Biochemist: The target is a transglycosylase SLT domain-containing protein from a Gemmatimonadota bacterium: MWNAGRSRAAAALLCVLAPGALEAQSGKSDEAAFLRAVGEHFATPPGEVMVLSRWDLSTAEIPVVLRLATRAGVPPDVVVAQRRRGASWLEIARTYSVHAGDFHVPINGSAGFLAAVYARFEARVASEWRDVSLSDEELVGLVNVRFLSRSLGVPASSVLSELGGGDVVAAYIRLSGRY

The starting nanobody, numbered sequentially, is: QVQLQESGGGLVMTGGSLRLSCAVSGRTFRIYFVAWFRQAPGKEREFVSGMRWDRGITYSADSVKDRFTISRDKTKNTVYLQMNSLKPEDTAVYYCAAYEYLSSDGRTPLLQKTYWGQGTQVTVSS

In silico complex, binder last:
Amino acid sequence: MWNAGRSRAAAALLCVLAPGALEAQSGKSDEAAFLRAVGEHFATPPGEVMVLSRWDLSTAEIPVVLRLATRAGVPPDVVVAQRRRGASWLEIARTYSVHAGDFHVPINGSAGFLAAVYARFEARVASEWRDVSLSDEELVGLVNVRFLSRSLGVPASSVLSELGGGDVVAAYIRLSGRY
Amino acid sequence: QVQLQESGGGLVMTGGSLRLSCAVSGRTFRIYFVAWFRQAPGKEREFVSGMRWDRGITYSADSVKDRFTISRDKTKNTVYLQMNSLKPEDTAVYYCAAYEYLSSDGRTPLLQKTYWGQGTQVTVSS
């Protein structure tokens, strides 16, 4: 898309940086900014966040690791070890007496891509929320909605609007880019 | 600054028991969590059982939770792993790990400084 159709004159202007290379640099820079925000939110030094980012985890899963580790008072690498065994995020949370209701984020407005999750919560009184099922994607979504909302000081509903495709880095950049 | 020494490994028959020990020495006042990991040949190191140093709350992998018990002797700074009903798939090198707070508030769990022992071999034969 961005590389296609450029003229020879535009190619001369791009001799310093190819569009694909520029996008790759931008993507790494964007991810680094997101991970810096994660580290600040969870009081985790940048070196330790980078260790987590090198393991077989998506970038969106790093806040889940840190939230569970902090909540349970256990090391992040113990949480990672359980995940690499194939346990679901909800199964890991339950090991630490963290239940589905602990991931609920109050919202005012549309639940966006988490609408099914909020329907399940709303079908129950809060004391029954521990029995709500959450997929890995849903749990990761809830954790990142809370993280981004708190880190950037924006409403959870605004985060849900931006996070719709599940790309937390892009959502972070768009939300933090507000002037 | 923290040294870990495992002991108690060895050869045992299926259905048998072993007790592993991890002696924790040195500057231990910032240790908040101690855990056992294991690594079988050709496999990744996996979490077995761990405990919070301050409160004694324990956690175990599902595969061992009914058979293995982590405990601590507060007077000896020693952590134990009691392994019962041993199976051939429990064969591995068992490592003790200790985790140190690095934050100034002393409460945020971090990856910052992890101490590992040299490991002790457990072999479970048929």

Structural biologist: All structures and binding effects here are model predictions, so experiments might disagree.

Biochemist: What do leucine 110 to threonine and threonine 114 to serine, both in CDR3, do to affinity?

Structural biologist: They raise predicted affinity, making this mutant the reference. Leu110 packs against the target's Thr44, whereas the smaller Thr110 only grazes Pro45, Glu48 and Pro76. Position 114 loses a faint contact with target Asp77. These contacts don't explain the gain.

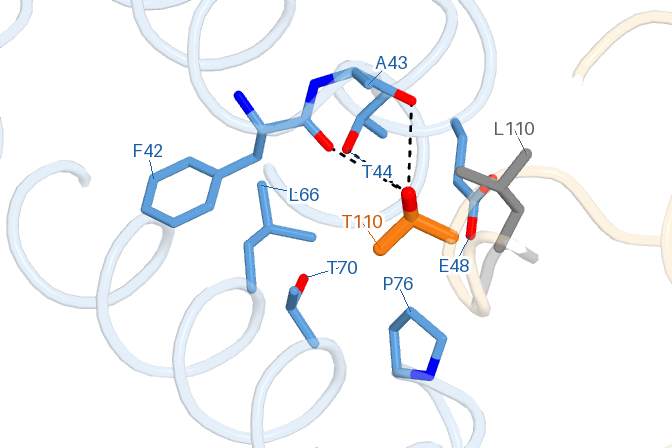
Leucine 110 to threonine near target Thr44, Glu48 and Pro76, with the old side chain gray, the new orange and the target blue. Only one of the repeated predictions is pictured each time, with dashes for its possible hydrogen bonds; only those that persist from model to model count as bonds in the text.

Biochemist: If the reference acquires isoleucine 31 to asparagine in CDR1 and proline 109 to leucine in CDR3, which way does binding move?

Structural biologist: Sharply downward, the prediction says. Neither residue at 31 makes steady contact. Leu109 turns proline's light touches into packing on target Val74 and Pro75, but losing proline's rigidity may cost more than that brings.

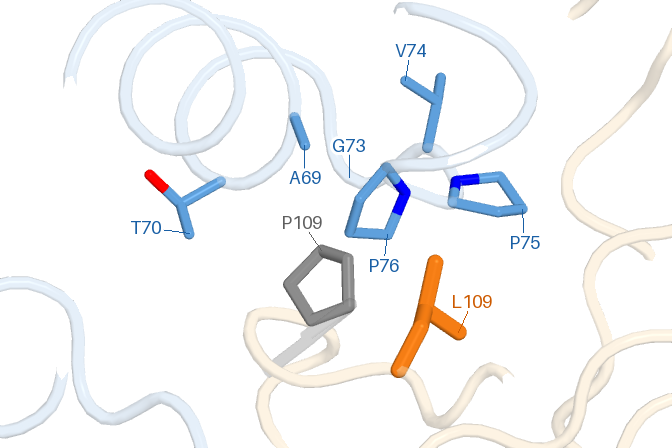
Proline 109 to leucine beside target Val74 and Pro75.

Biochemist: True or false: arginine 52 to lysine in CDR2, with glutamine 112 to tryptophan in CDR3, changes binding very little.

Structural biologist: False; predicted binding improves, and both swaps carry forward. Lys52 keeps arginine's packing on target Gly73 and hydrogen-bonds to the Ala72 backbone, a bond the binder's Tyr59 gives up. Where glutamine meets only target Pro75, Trp112 covers Val74, Pro75 and Pro76. A broad ring plausibly suits that nonpolar stretch, though either swap could be responsible.

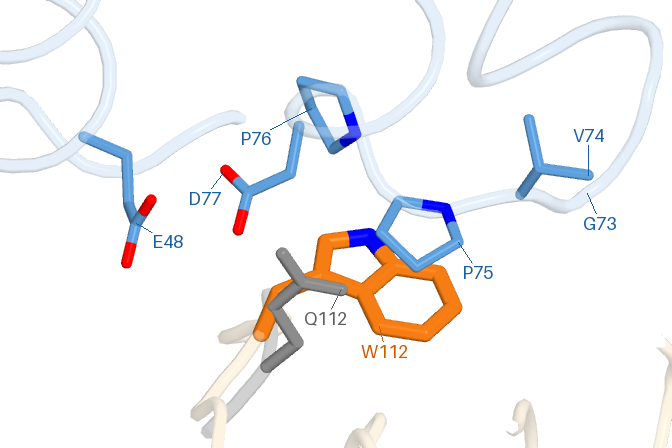
Glutamine 112 to tryptophan against target Val74, Pro75 and Pro76.

Biochemist: Is the mutant with phenylalanine 33 to aspartate in CDR1 and threonine 110 to leucine better, worse or the same?

Structural biologist: Far worse in the model, with no reliable binding arrangement. In the reference, Phe33 rests on target Val74 and Pro75, while Thr110 brushes Ala43 and Pro45. Putting a charge against that hydrophobic patch is a likely penalty.

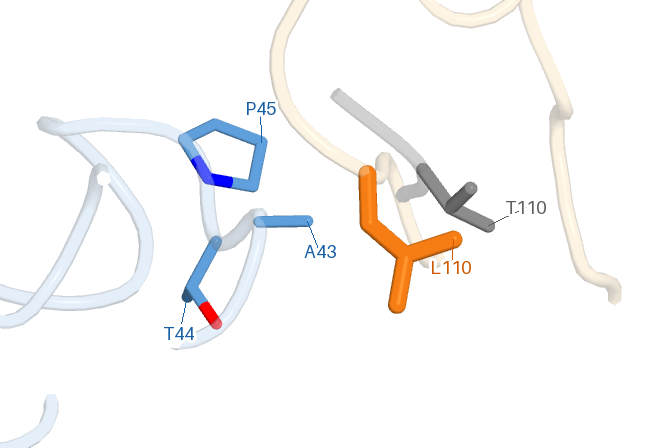
Threonine 110 to leucine, overlaid on the reference pose near target Ala43, Thr44 and Pro45.

Biochemist: How do leucine 111 to valine and tryptophan 112 to tyrosine, in CDR3, affect the favourability of binding?

Structural biologist: Predicted favourability goes up, and this becomes the reference. Val111 retains leucine's packing on target Pro45. The ring at 112 moves from Val74, Pro75 and Pro76 to Pro76 and Asp77. The binder's Tyr32, Pro109 and Thr110 gain packing on Pro75, Gly73 and Thr44 respectively, so the smaller side chains may let the loops settle better.

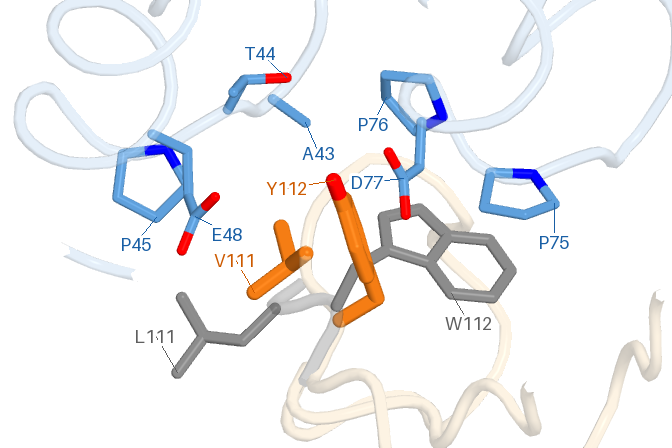
Leucine 111 to valine and tryptophan 112 to tyrosine by target Pro45, Pro76 and Asp77.

Biochemist: Do tyrosine 59 to serine in CDR2 and proline 109 to arginine make a weaker or stronger partner?

Structural biologist: Much weaker, by prediction, and no dependable pose emerges. Serine is probably too small to replace Tyr59's packing on target Val74, Thr95 and Tyr96. Arginine also brings length and charge where compact Pro109 meets target Gly73.

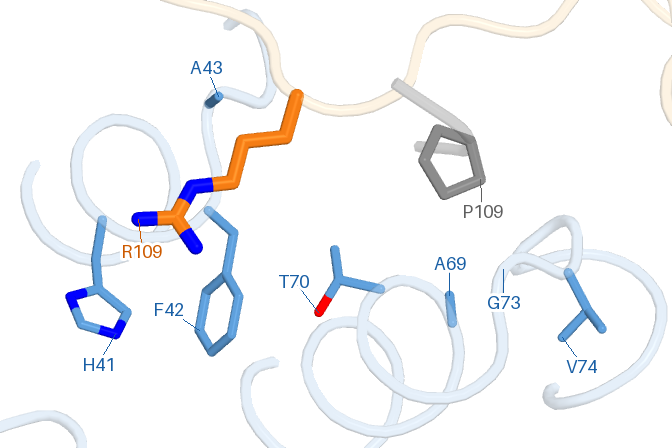
Proline 109 to arginine, overlaid on the reference pose near target Gly73 and Val74.

Biochemist: What happens to affinity with threonine 110 to leucine and tyrosine 112 to lysine?

Structural biologist: Predicted affinity drops steeply, and the binder shifts. Thr110 hydrogen-bonds to target Thr44 and packs against it, Leu66 and Pro76. Leucine has no hydroxyl and keeps only the Thr44 packing. Lys112 leaves Pro76 and Asp77, just skimming the target's Glu48.

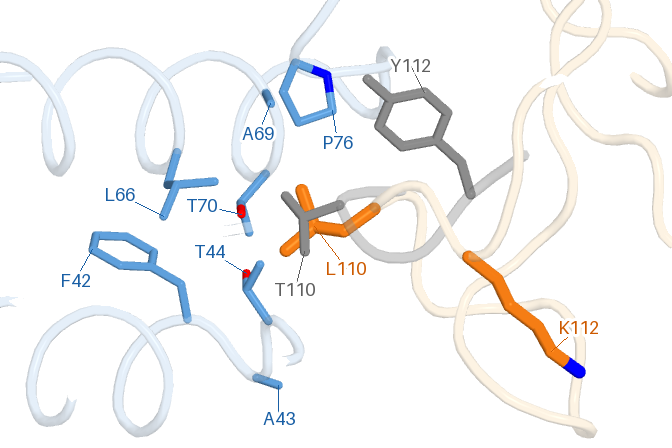
Threonine 110 to leucine and tyrosine 112 to lysine, with target Thr44, Leu66 and Pro76.

Biochemist: Suppose the reference takes lysine 52 to arginine and tyrosine 112 to lysine. Where does binding go?

Structural biologist: Far downward, the model suggests. Arg52 stays on target Gly73, but the Ala72 backbone bond returns to the binder's Tyr59. Lys112 finds no lasting contact, and Thr110 lets go of target Thr44. Both lysine 112 mutants fare badly, hinting that a flexible, charged chain cannot replace the ring.

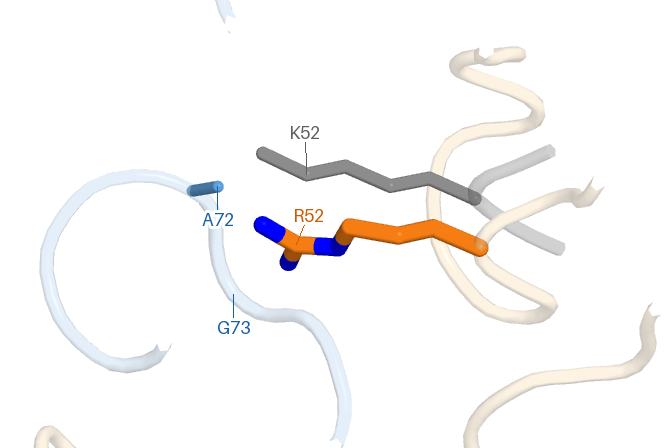
Lysine 52 to arginine beside target Ala72 and Gly73.

Biochemist: True or false: threonine 110 to isoleucine with valine 111 to phenylalanine hardly alters binding.

Structural biologist: False; predicted binding deteriorates. Isoleucine is branched like threonine but lacks its hydroxyl, and retains only target Pro76. Phe111 adds Glu48 to the Pro45 contact, apparently without compensating.

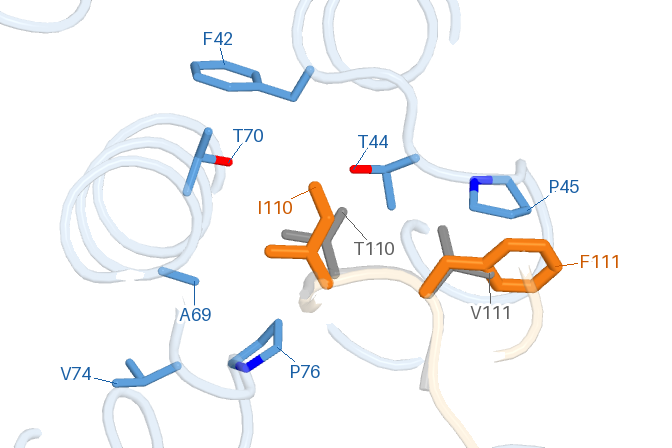
Threonine 110 to isoleucine and valine 111 to phenylalanine near target Thr44, Pro45 and Pro76.

Biochemist: Is tyrosine 32 to methionine in CDR1, with tyrosine 112 to glutamate, better, worse or the same?

Structural biologist: Much worse, as modelled. Met32 loses tyrosine's packing on target Pro75, and Glu112 abandons Pro76 and Asp77, merely brushing Pro45. The pose moves and Thr110 loses its hydrogen bond. Repulsion between glutamate and the target's Asp77 may contribute.

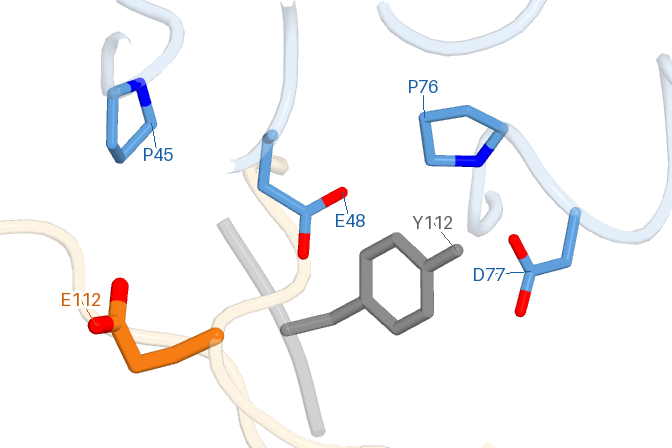
Tyrosine 112 to glutamate among target Pro45, Glu48, Pro76 and Asp77.

Biochemist: How does favourability respond to threonine 110 to leucine and tyrosine 112 to phenylalanine?

Structural biologist: The computed favourability goes down. Leu110 packs on target Leu66, Ala69 and Pro76 but cannot hydrogen-bond to Thr44. Phe112 moves from Pro76 and Asp77 to Pro75, which the binder's Tyr32 leaves. The drop is milder than with Leu110 and Lys112, suggesting that a ring suits 112 better.

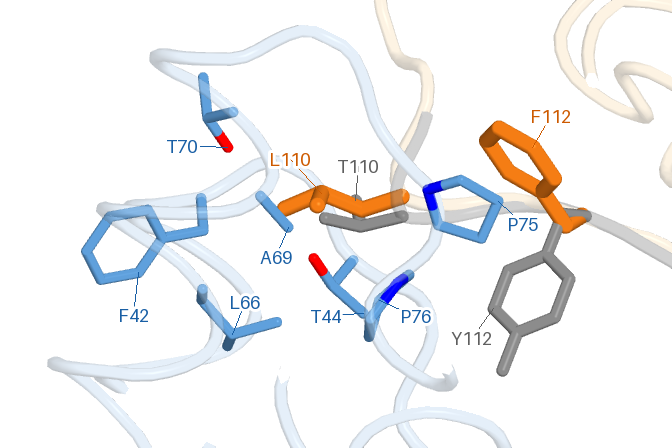
Threonine 110 to leucine and tyrosine 112 to phenylalanine near target Leu66, Ala69, Pro75 and Pro76.

Biochemist: Is the mutant with threonine 108 to glutamine and threonine 110 to glutamate, both in CDR3, weaker or stronger?

Structural biologist: Far weaker, the prediction indicates. Position 108 loses a slight touch on target Ala43. Glu110 gives up threonine's bond and packing, only grazing Phe42, Ala43 and Thr44. A carboxylate probably fits this largely nonpolar site poorly.

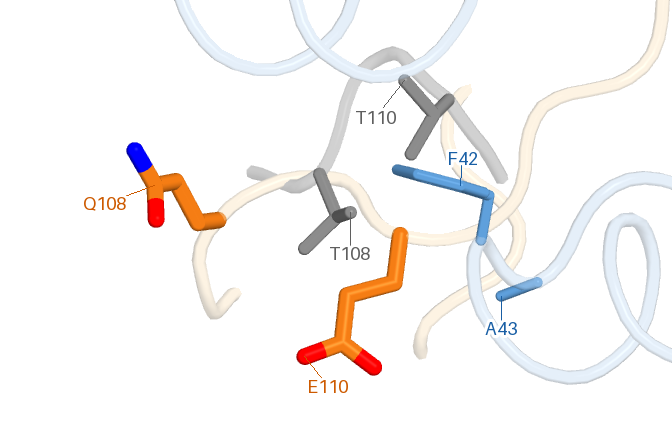
Threonine 108 to glutamine and threonine 110 to glutamate near target Phe42 and Ala43, with the reference overlaid on the new pose.

Biochemist: What do proline 109 to leucine and threonine 110 to phenylalanine do to affinity?

Structural biologist: They reduce predicted affinity. Leu109 loses proline's contact with target Gly73. Phe110 trades threonine's bond and packing for glancing contacts with Ala43, Pro45, Ala69 and Thr70, perhaps because it is too bulky.

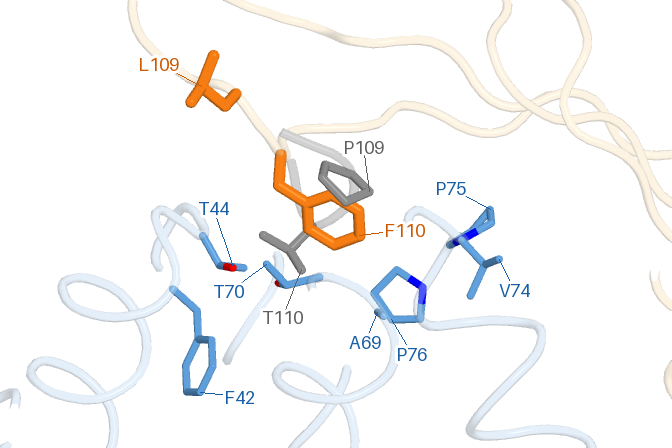
Proline 109 to leucine and threonine 110 to phenylalanine near target Thr44, Ala69 and Thr70, with the reference overlaid on the new pose.

Biochemist: Given tyrosine 59 to tryptophan and, in CDR3, tyrosine 99 to proline, which way does binding move?

Structural biologist: Steeply downward in the model, leaving no trustworthy pose. Tyr99 packs on target Pro75 and Asp77 and hydrogen-bonds to the latter. Proline lacks that reach and hydroxyl, and may distort the loop. Tryptophan might also crowd Tyr59's site.

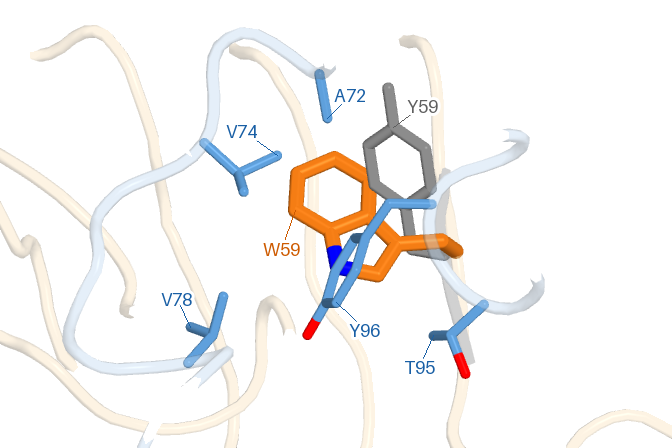
Tyrosine 59 to tryptophan, overlaid on the reference pose by target Val74, Thr95 and Tyr96.

Biochemist: True or false: tyrosine 59 to valine with valine 111 to tyrosine makes little difference.

Structural biologist: False; predicted binding deteriorates greatly. Val59 only brushes target Val78 and Tyr96, losing tyrosine's packing. Tyr111 spreads from Pro45 onto Ala43 and Thr44, but the pose shifts and Thr110's hydrogen bond disappears, possibly through crowding.

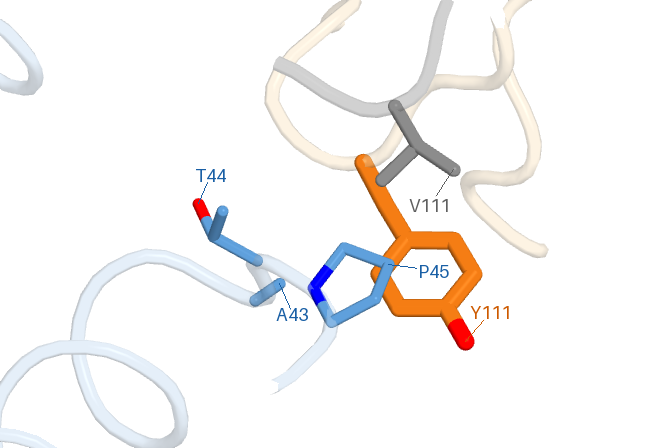
Valine 111 to tyrosine against target Ala43, Thr44 and Pro45.

Biochemist: Which design comes out best overall?

Structural biologist: The one carrying Lys52, Thr110, Val111, Tyr112 and Ser114, predicted to bind far better than the start: QVQLQESGGGLVMTGGSLRLSCAVSGRTFRIYFVAWFRQAPGKEREFVSGMKWDRGITYSADSVKDRFTISRDKTKNTVYLQMNSLKPEDTAVYYCAAYEYLSSDGRTPTVYKSYWGQGTQVTVSS

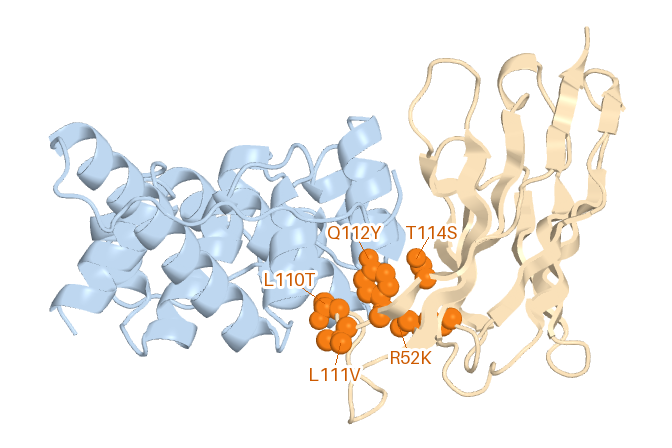
The final complex, with the target pale blue, the binder pale orange and changed side chains as orange spheres.

Biochemist: What does this target want from a binder?

Structural biologist: The predictions favor aromatic rings at binder positions 32, 33, 99 and 112 over the target's Val74 to Asp77, and tyrosine at 59 against Val74, Thr95 and Tyr96. They favor lysine at 52 for the Ala72 backbone, proline at 109, a small hydroxyl-bearing residue at 110 for Thr44, and a compact hydrophobe at 111 for Pro45. In the framework, Phe37 and Phe47 cover target Val78, while Glu44 and Glu46 form salt bridges with Arg84 and Arg85.

They disfavor charge at 33, 109, 110 or 112, extra bulk at 109 through 111, and replacing Tyr59. Since the swaps come in pairs, each single-position preference remains an inference.